MgrA is a transcriptional regulator of the helix-turn-helix type, and the version targeted here came from Streptococcus. The site was a mostly helical surface, where leucines and aromatic rings lay among polar and charged side chains.

The target sequence was: MISINDLLYQLHLADQATTHLFEKELGISLTRYQMLQYLLLHGESSQIALKDILRIDQAALARHFKILEEEGYVTRERNPLNQRESIVALTEDAREQLLTHPSAHHLSTKEQMESILTASESKELSRLLEKLVTGLEEVSLEH

The starting design, an 81-residue minibinder, was: SREESRRLAIRIYRRHLAGRFIGNNDILEYIKEMAENIPELSPALLRNYREIIEVLEKNPHADPELARRTREALERFERRQ

The predicted pose of the binder on its target:
């Protein structure tokens, strides 16, 4: 019989393994990759909008943008009408890299990950994870 | 309403992009569903989507039929504006 503590540890291990695989294959932190992906699809955006969509702490988000700016992936400017707001956009080089490289390599890794579980197992795990997340949110609201 | 459109856009983003390796076909599927389901997209966002589709139409790793369907969905959206 699996205890709740065993289950929570297994979830932690799965998250760690997934994050490690992404970061190894991407050569960039998962968080920064997700920020670049969002900017690609939305165009220039405020840091506040990104915090809400990506569920990233605002101080951490600011640190990630600084790294991306230093590496030449984004430009960042303060909104002249609202000094608390930064506007961030991809550089043209970053935009091209996201659309062309390392696209083929990511697809190979994604295909390997998709072979781990059957379609039936993936569907059932998804259902169970949704149930767990919903239940945990209800516990949080009680406190 | 604007709030309902925002919530739908977040759901579409999560469906196709959140927490995953993003390939060219994932990007095309996202753009297609946005064009099919979101009632208003800004001119800047529409231009961005057109530019992305143009790049991906030339990419040998993108599904050419999906790229065509995505372009058609965006064109239909633009005609309805």
């Amino acid at each position: 019989m699996i205890s709740i503590n065993d289950l929570l540890y297994q979830l932690h291990l799965a998250d760690q393994a997934t994050t490690h695989l992404f970061e190894k294959e991407l050569g960039i932190s998962l968080t920064r990759y997700q920020m670049l992906q969002y900017l690609l699809l939305h165009g220039e955006s405020s840091q506040i909008a990104l915090k809400d969509i990506l569920r990233i702490d605002q101080a951490a988000l600011a640190r990630h943008f600084k790294i991306l700016e230093e590496e030449g992936y984004v430009t960042r400017e303060r909104n002249p009408l609202n000094q608390r707001e930064s506007i961030v956009a991809l550089t043209e080089d970053a935009r091209e890299q996201l659309l062309t490289h390392p696209s083929a390599h990511h697809l190979s890794t994604k295909e390997q990950m998709e072979s781990i579980l059957t379609a039936s197992e993936s569907k059932e795990l998804s259902r169970l994870l949704e149930k767990l997340v919903t239940g945990l949110e209800e516990v949080s609201l009680e406190h | 309403s604007r709030e309902e459109s925002r919530r739908l856009a977040i759901r579409i983003y999560r469906r196709h992009l959140a927490g995953r390796f993003i390939g060219n076909n994932d990007i095309l599927e996202y753009i297609k569903e946005m064009a099919e389901n979101i009632p208003e997209l800004s001119p800047a966002l529409l231009r961005n989507y057109r530019e992305i589709i143009e790049v991906l139409e030339k990419n040998p790793h993108a599904d050419p039929e999906l790229a065509r369907r995505t372009r058609e969905a965006l064109e239909r959206f633009e005609r309805r504006q």

All the structures and binding outcomes described here were predicted by computer, and none was measured in a laboratory.

In the starting model, the binder's first helix lay against target Y38, L41 and I53, and the loop after it reached target F22 and Y33. The second helix met target L41 and K110, while the third ran past target L40, R95 and L99. Each new design was made from the best design so far and ranked against it.

The first design carried R14W. In the binder's first helix, R14 sat close to target R55, another positive charge. The predicted outcome for binding was essentially no change. The tryptophan rested against target I53, L54 and R55, but the binder shifted, and its F21 left target F22 and L26. Any relief from charge repulsion may have been offset by that loss, and the arginine stayed.

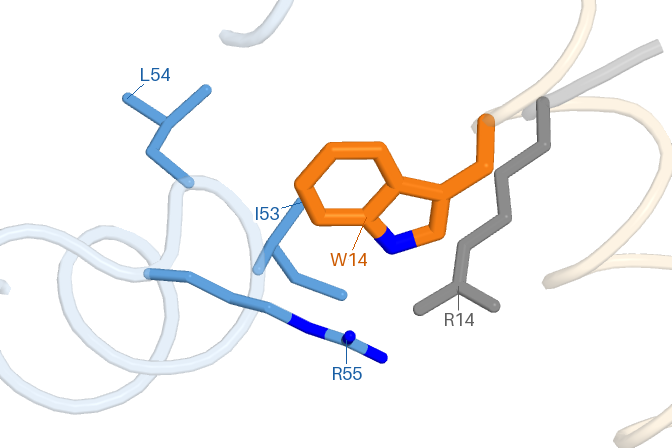
R14W is shown with the old side chain in gray, the new one in orange, and target I53, L54 and R55 in blue. The close-ups each come from a single predicted structure, whose polar contacts are dashed; only those that persist from model to model count as bonds in the text.

E51D and I52E changed neighbors in the third helix, where E51 formed a salt bridge with target R95 and I52 nestled against target L40 and L99. Taken together, they appeared to disfavor predicted binding strongly. The variant could not be placed reliably on the target, so its contacts were unknown. A charge between leucines would be costly, and the shorter aspartate might reach the arginine less well, but neither effect was isolated.

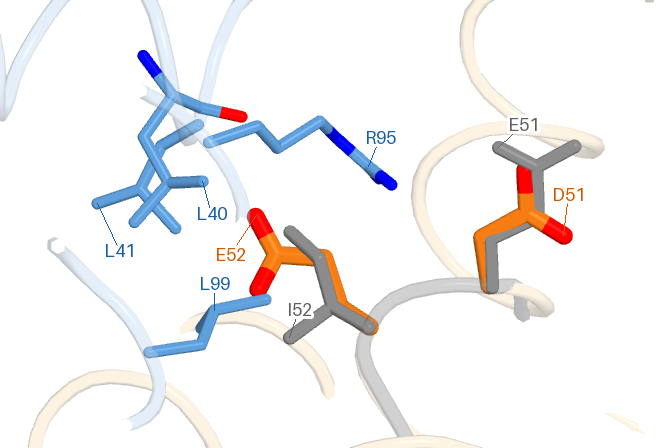
E51D and I52E are laid onto the earlier design's pose beside target L40, L41, R95 and L99.

Next came R20G with N24P. The binder's loop residue R20 only grazed target F22, and N24, in the second helix, hydrogen-bonded to target S103. This variant showed better predicted binding and became the best design so far, so both substitutions were carried forward. G20 lay lightly against target F22, L26, L30 and Y33, P24 brushed target P102, and binder F21 traded target L26 for L21. Such faint contacts explained little. Glycine allows unusual backbone turns and proline can steady the start of a helix, so either may have helped shape the loop.

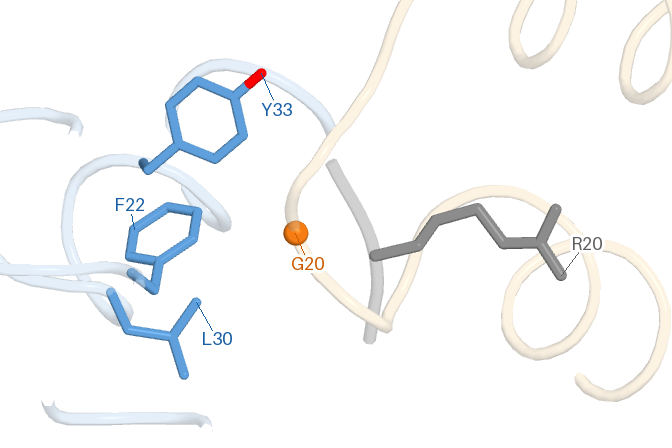
R20G is shown with target F22, L30 and Y33.

N48Y and Y49V returned to the third helix. Binder N48 hydrogen-bonded to target R95 and to the backbone of target L40 and L41, while Y49 scarcely reached L41. With the pair introduced, the computed affinity fell sharply. Y48 leaned on target G43 without those hydrogen bonds, the binder moved, and its F21 lost target L21 and F22. The ring was probably too bulky for the space the small amide had occupied, though Y49V may have contributed.

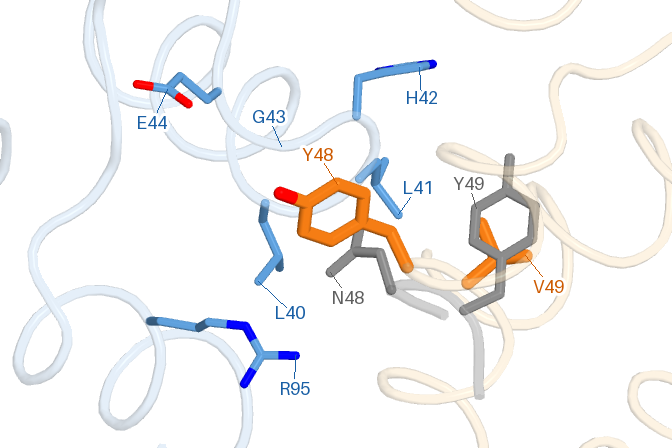
N48Y and Y49V appear beside target L40 through E44 and R95.

Another design combined L17W and N59Q. In the first helix, L17 touched target L41, and in the loop after the third helix, N59 hydrogen-bonded to the backbone of target L99. In the modelled complex, the variant bound about as favorably as the best design so far and was not kept. W17 settled against target Q34 and L54, while Q59 made only slight contact with L99. New packing may have balanced lost hydrogen bonding, which included the bond from binder N48 to target L41.

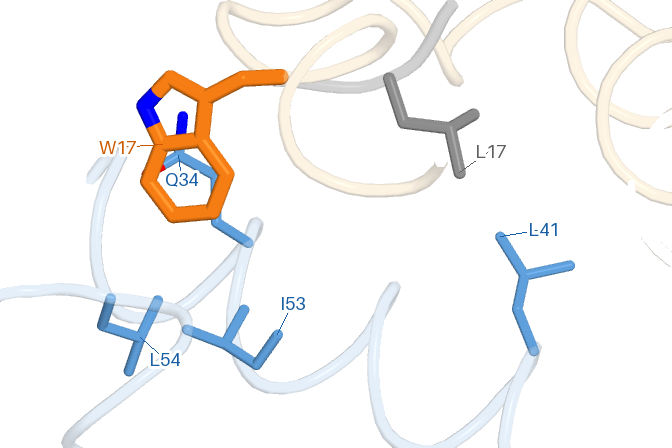
L17W is drawn among target Q34, L41, I53 and L54.

L45Y was paired with N48D, altering a third-helix leucine that rested on target H42 and the asparagine that held target L40, L41 and R95. This variant was expected to bind more weakly than the best design so far. Y45 still met H42, but D48 lost the backbone bonds and hardly reached R95. Aspartate is about the size of asparagine but cannot donate a hydrogen bond to a backbone carbonyl, a plausible reason for the decline.

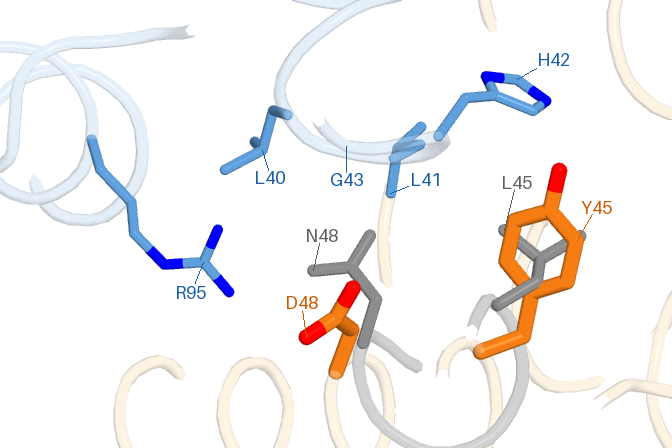
L45Y and N48D are shown near target L40 through G43 and R95.

Y49N replaced a binder tyrosine that made only glancing contact with target L41. The computed result was little change in binding. N49 touched L41 just as lightly, suggesting that the ring had contributed little. Binder L56 and N59 also let go of target L99 at no evident cost. The substitution was not retained.

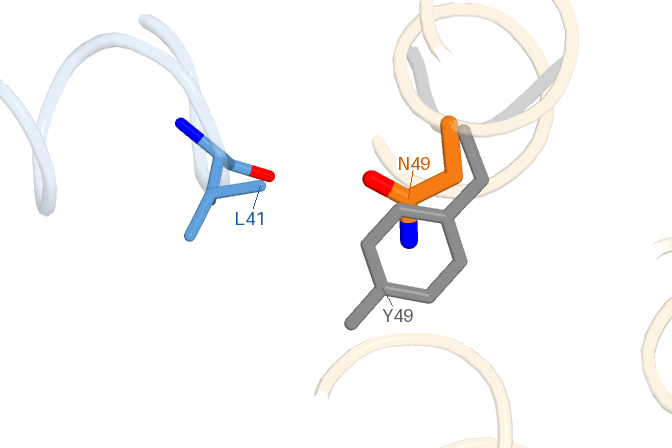
Y49N appears next to target L41.

F21Y came with N48M. The binder's loop residue F21 lay against target L21, F22, K110 and M113, with a backbone hydrogen bond to K110, while N48 made its bonds to target L40, L41 and R95. Together, the substitutions appeared to weaken modelled binding. Y21 contacted target F22 and H106, and M48 rested on target G43. Methionine has no amide to supply the lost hydrogen bonds, although this design alone could not assign the blame.

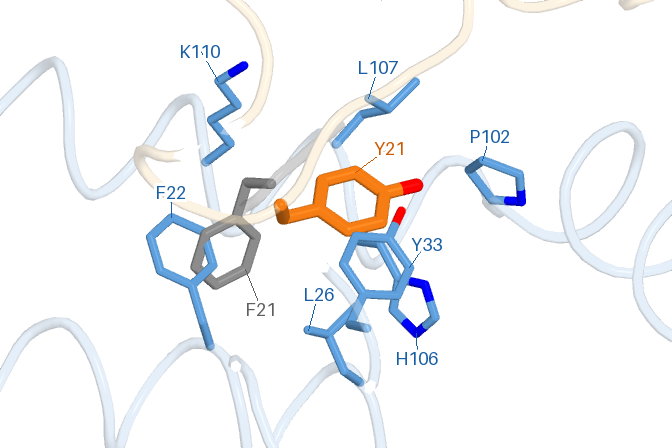
F21Y is shown with surrounding target residues, including F22, L26, H106 and K110.

L17Q and F21N made two hydrophobic binder residues polar: the leucine on target L41 and the phenylalanine among target L21, F22, K110 and M113. The variant showed roughly unchanged predicted binding and was set aside. Q17 lay against target Q34 and bonded to it through its own backbone, N21 hydrogen-bonded to K110, and binder Y13 and R14 gained bonds to the target backbone. These polar contacts may have made up for the lost packing.

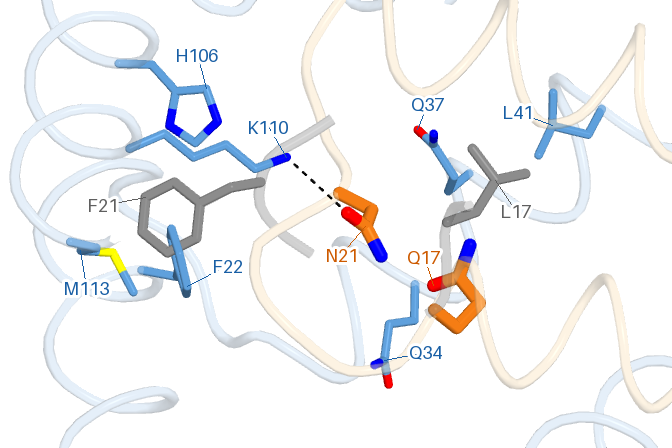
L17Q and F21N are drawn with target residues including F22, Q34, L41 and K110.

G20V and N48H changed the loop glycine, which skimmed target F22, L26, L30 and Y33, and the asparagine bonded to target L40, L41 and R95. With both introduced, predicted affinity fell. V20 pressed against F22 and L30. H48 kept the bond to L40 and touched target G43, but lost L41 and R95, and binder I52 came away from L40. Histidine seemed only a partial stand-in for asparagine, though the valine may also have disturbed the loop.

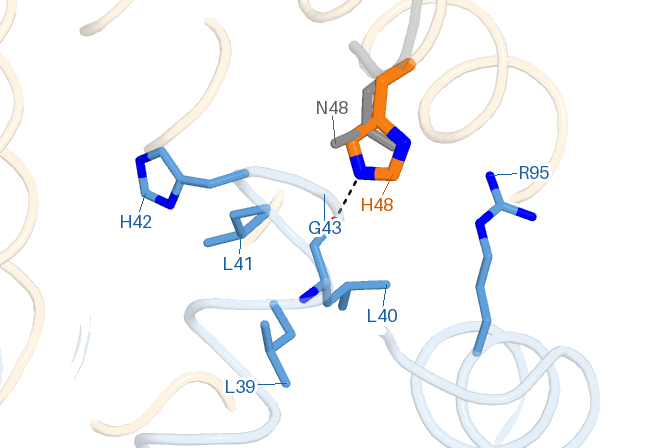
N48H is shown beside target L39 through G43 and R95.

L45M exchanged the binder leucine on target H42 for a more flexible hydrophobic side chain. In the computed complex, it bound about as favorably as the best design so far. M45 only brushed H42, which suggested that close packing there was not essential. The leucine stayed.

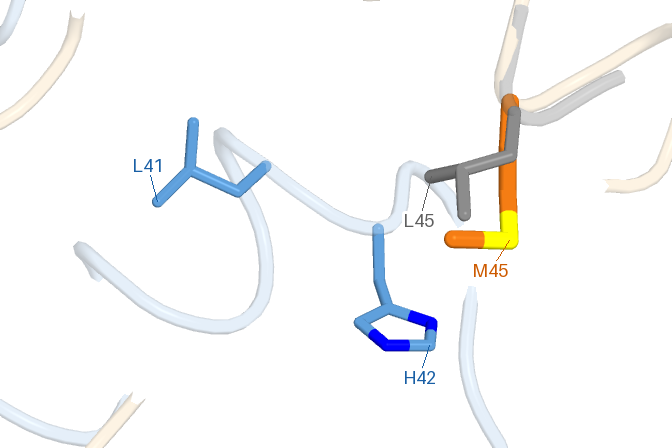
L45M appears with target L41 and H42.

N48Q and Y49Q put glutamines in place of the asparagine bonded to target L40, L41 and R95 and the tyrosine at the edge of L41. The prediction was for weaker binding than the best design so far. Q48 retained only the bond to L40, Q49 remained marginal, and binder L17 and F21 lost contacts. Since position 49 had tolerated asparagine, the likelier cause was the extra carbon at position 48, which would displace an otherwise identical amide.

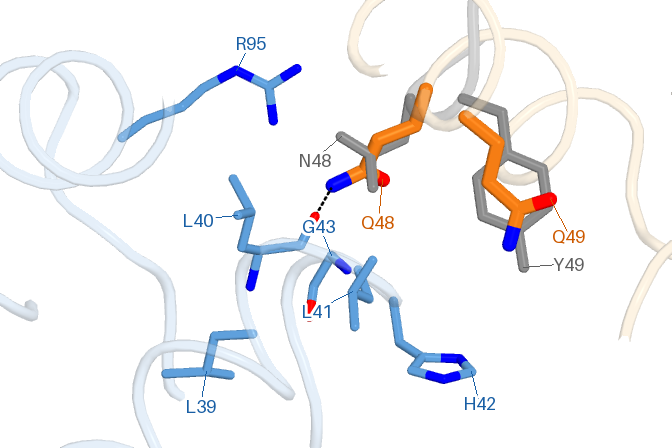
N48Q and Y49Q are drawn beside target L39 through G43 and R95.

A18L was combined with F21Y. In the first helix, the backbone of A18 hydrogen-bonded to target Q34, while F21 occupied the patch around target F22, K110 and M113. The modelled outcome was no real change in binding, and neither substitution was kept. L18 preserved the bond and added packing against Q34. Y21 covered much of the same patch and bonded to the backbone of target F22. Tyrosine's acceptability here pointed toward N48M as the cause of the earlier decline with F21Y.

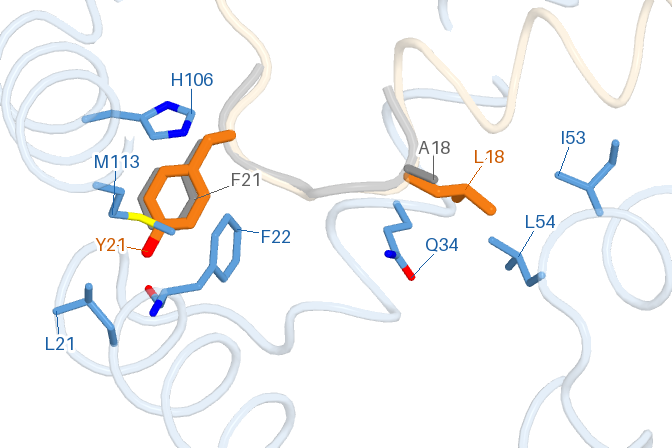
A18L and F21Y are shown with target residues including L21, F22, Q34 and M113.

G20L and N48D altered the glycine lying lightly by target F22 and L30 and the asparagine linked to target L40, L41 and R95. As a pair, they appeared to disfavor computed binding. L20 reached target T18, F22 and L30, and D48 formed a salt bridge with R95 but had no bonds to the target backbone. Both designs containing N48D had now declined, suggesting that charge attraction could not replace the amide's hydrogen bonds.

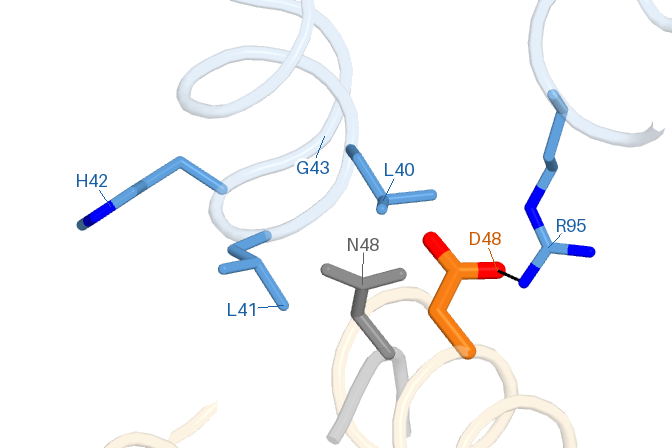
N48D appears near target L40 through G43 and R95.

N48Y was then joined by L56K, changing that same hydrogen-bonding asparagine and a third-helix leucine that touched target L99. The variant showed much poorer predicted binding. Y48 lay against target G43 and R95, K56 found no stable partner, and the binder shifted. Other designs had lost the L56 contact without penalty, whereas both with N48Y moved and fell steeply, making the tyrosine the stronger suspect.

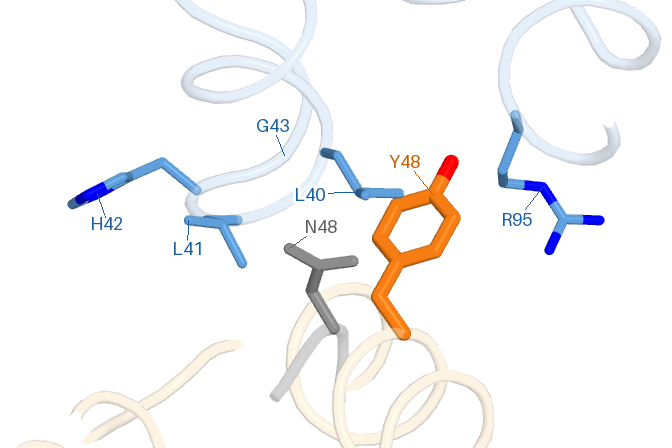
N48Y is drawn with target L40 through G43 and R95.

N59Y replaced the binder's loop asparagine that hydrogen-bonded to the backbone of target L99. With it introduced, modelled affinity dropped. Y59 made no lasting contact, the binder changed position, and its H61 lost target L107. The original bond had disappeared harmlessly before, including with glutamine here, so the trouble probably lay in accommodating the large ring.

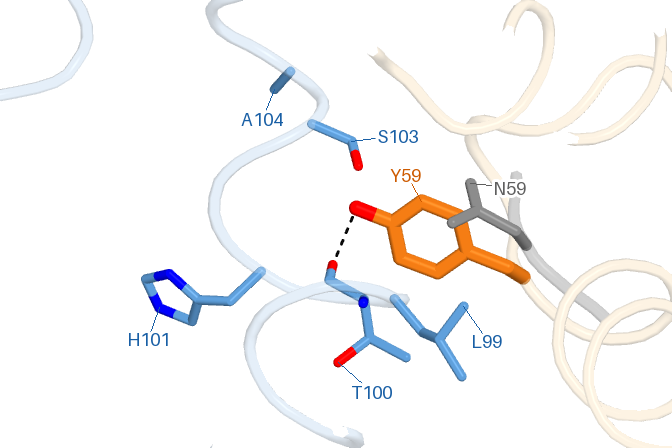
N59Y is shown beside target L99, T100, H101, S103 and A104.

A18S added a hydroxyl to the binder alanine whose backbone bonded to target Q34. In the predicted complex, the variant bound about as well as the best design so far and was not adopted. Serine kept the bond, as leucine had, consistent with an interaction that depended little on the side chain.

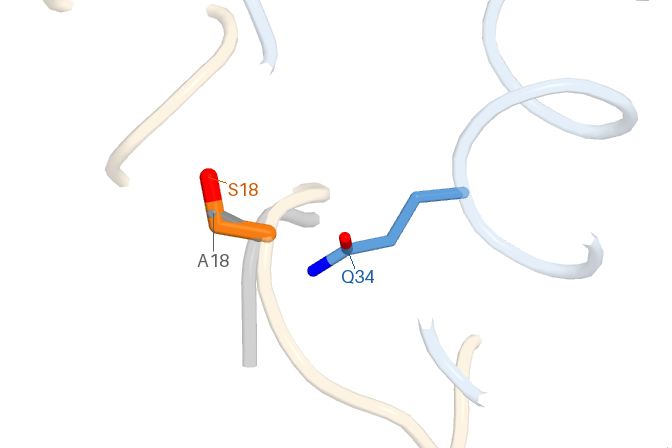
A18S appears next to target Q34.

G20E and I22F both fell in the binder's loop, where G20 grazed the patch around target F22 and I22 rested on target Y33 and Q37. The variant was expected to bind about as tightly as the best design so far, and it too was left behind. E20 lay against target F22, while the binder's new phenylalanine met target Q37 and L41. Binder L17 and N48 lost their contacts with L41, so gains and losses may have cancelled.

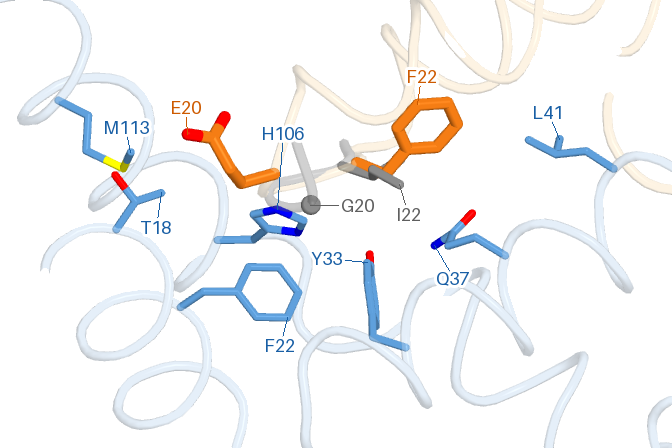
G20E and I22F are shown with target residues including F22, Y33, Q37 and L41.

Y30F removed the hydroxyl from a second-helix tyrosine that lay against target L41 and hydrogen-bonded to target H42. The predicted outcome for binding was a large improvement, and the substitution was kept. F30 stayed on L41, while binder Y13 gained packing against target Y38 and H42, and binder I10 met target I53. The Y38 and I53 contacts had also appeared in poorer designs, so they were unlikely to explain the gain alone. The hydroxyl may have cost more to pull out of water than its hydrogen bond repaid, and removing it may have let Y13 settle against H42.

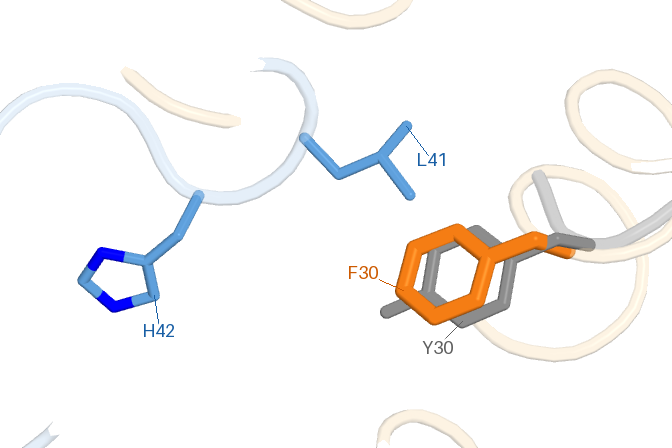
Y30F is drawn beside target L41 and H42.

The best design overall carried R20G, N24P and Y30F, and its predicted binding ranked far above that of the start.

Its sequence was: SREESRRLAIRIYRRHLAGGFIGPNDILEFIKEMAENIPELSPALLRNYREIIEVLEKNPHADPELARRTREALERFERRQ

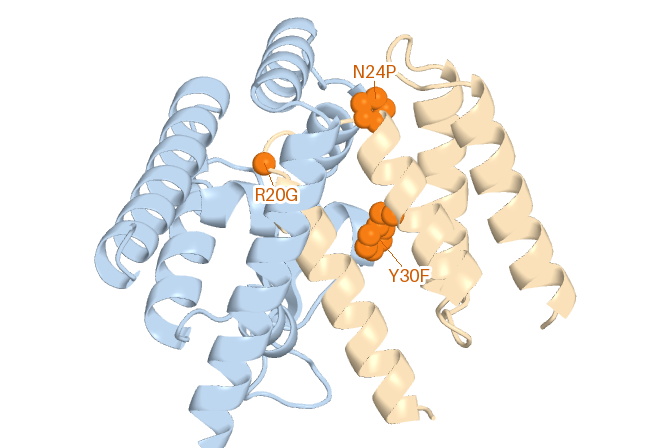
The whole final complex is shown with the target in pale blue, the binder in pale orange, and the side chains that differ from the start as orange spheres.

Against this target, the predictions favored a binder that surrounded target L40 and L41 with hydrophobic side chains while hydrogen-bonding to their backbone. The clearest single preference was phenylalanine over tyrosine at binder position 30. Asparagine appeared to suit position 48 in both length and chemistry: every design with aspartate, glutamine, histidine, methionine or tyrosine there fared worse, although each carried a second substitution. Nearby, the models favored keeping glutamate at 51 for target R95 together with a hydrophobic residue at 52 for target L40 and L99.

Around the binder's loop, the favored combination was glycine at 20 with proline at 24. The best model also placed binder F21 across the patch around target F22, paired binder D26 with target K110, and set binder Y13 against target Y38, H42 and I53, though positions 13 and 26 were never varied. Binder positions 14, 17, 18, 21, 22, 45 and 49 each accepted an alternative in at least one design, but added bulk there brought no clear gain. The predictions argued mainly against replacing N48, putting a large ring at 59, and combining a shortened acid at 51 with a charge at 52.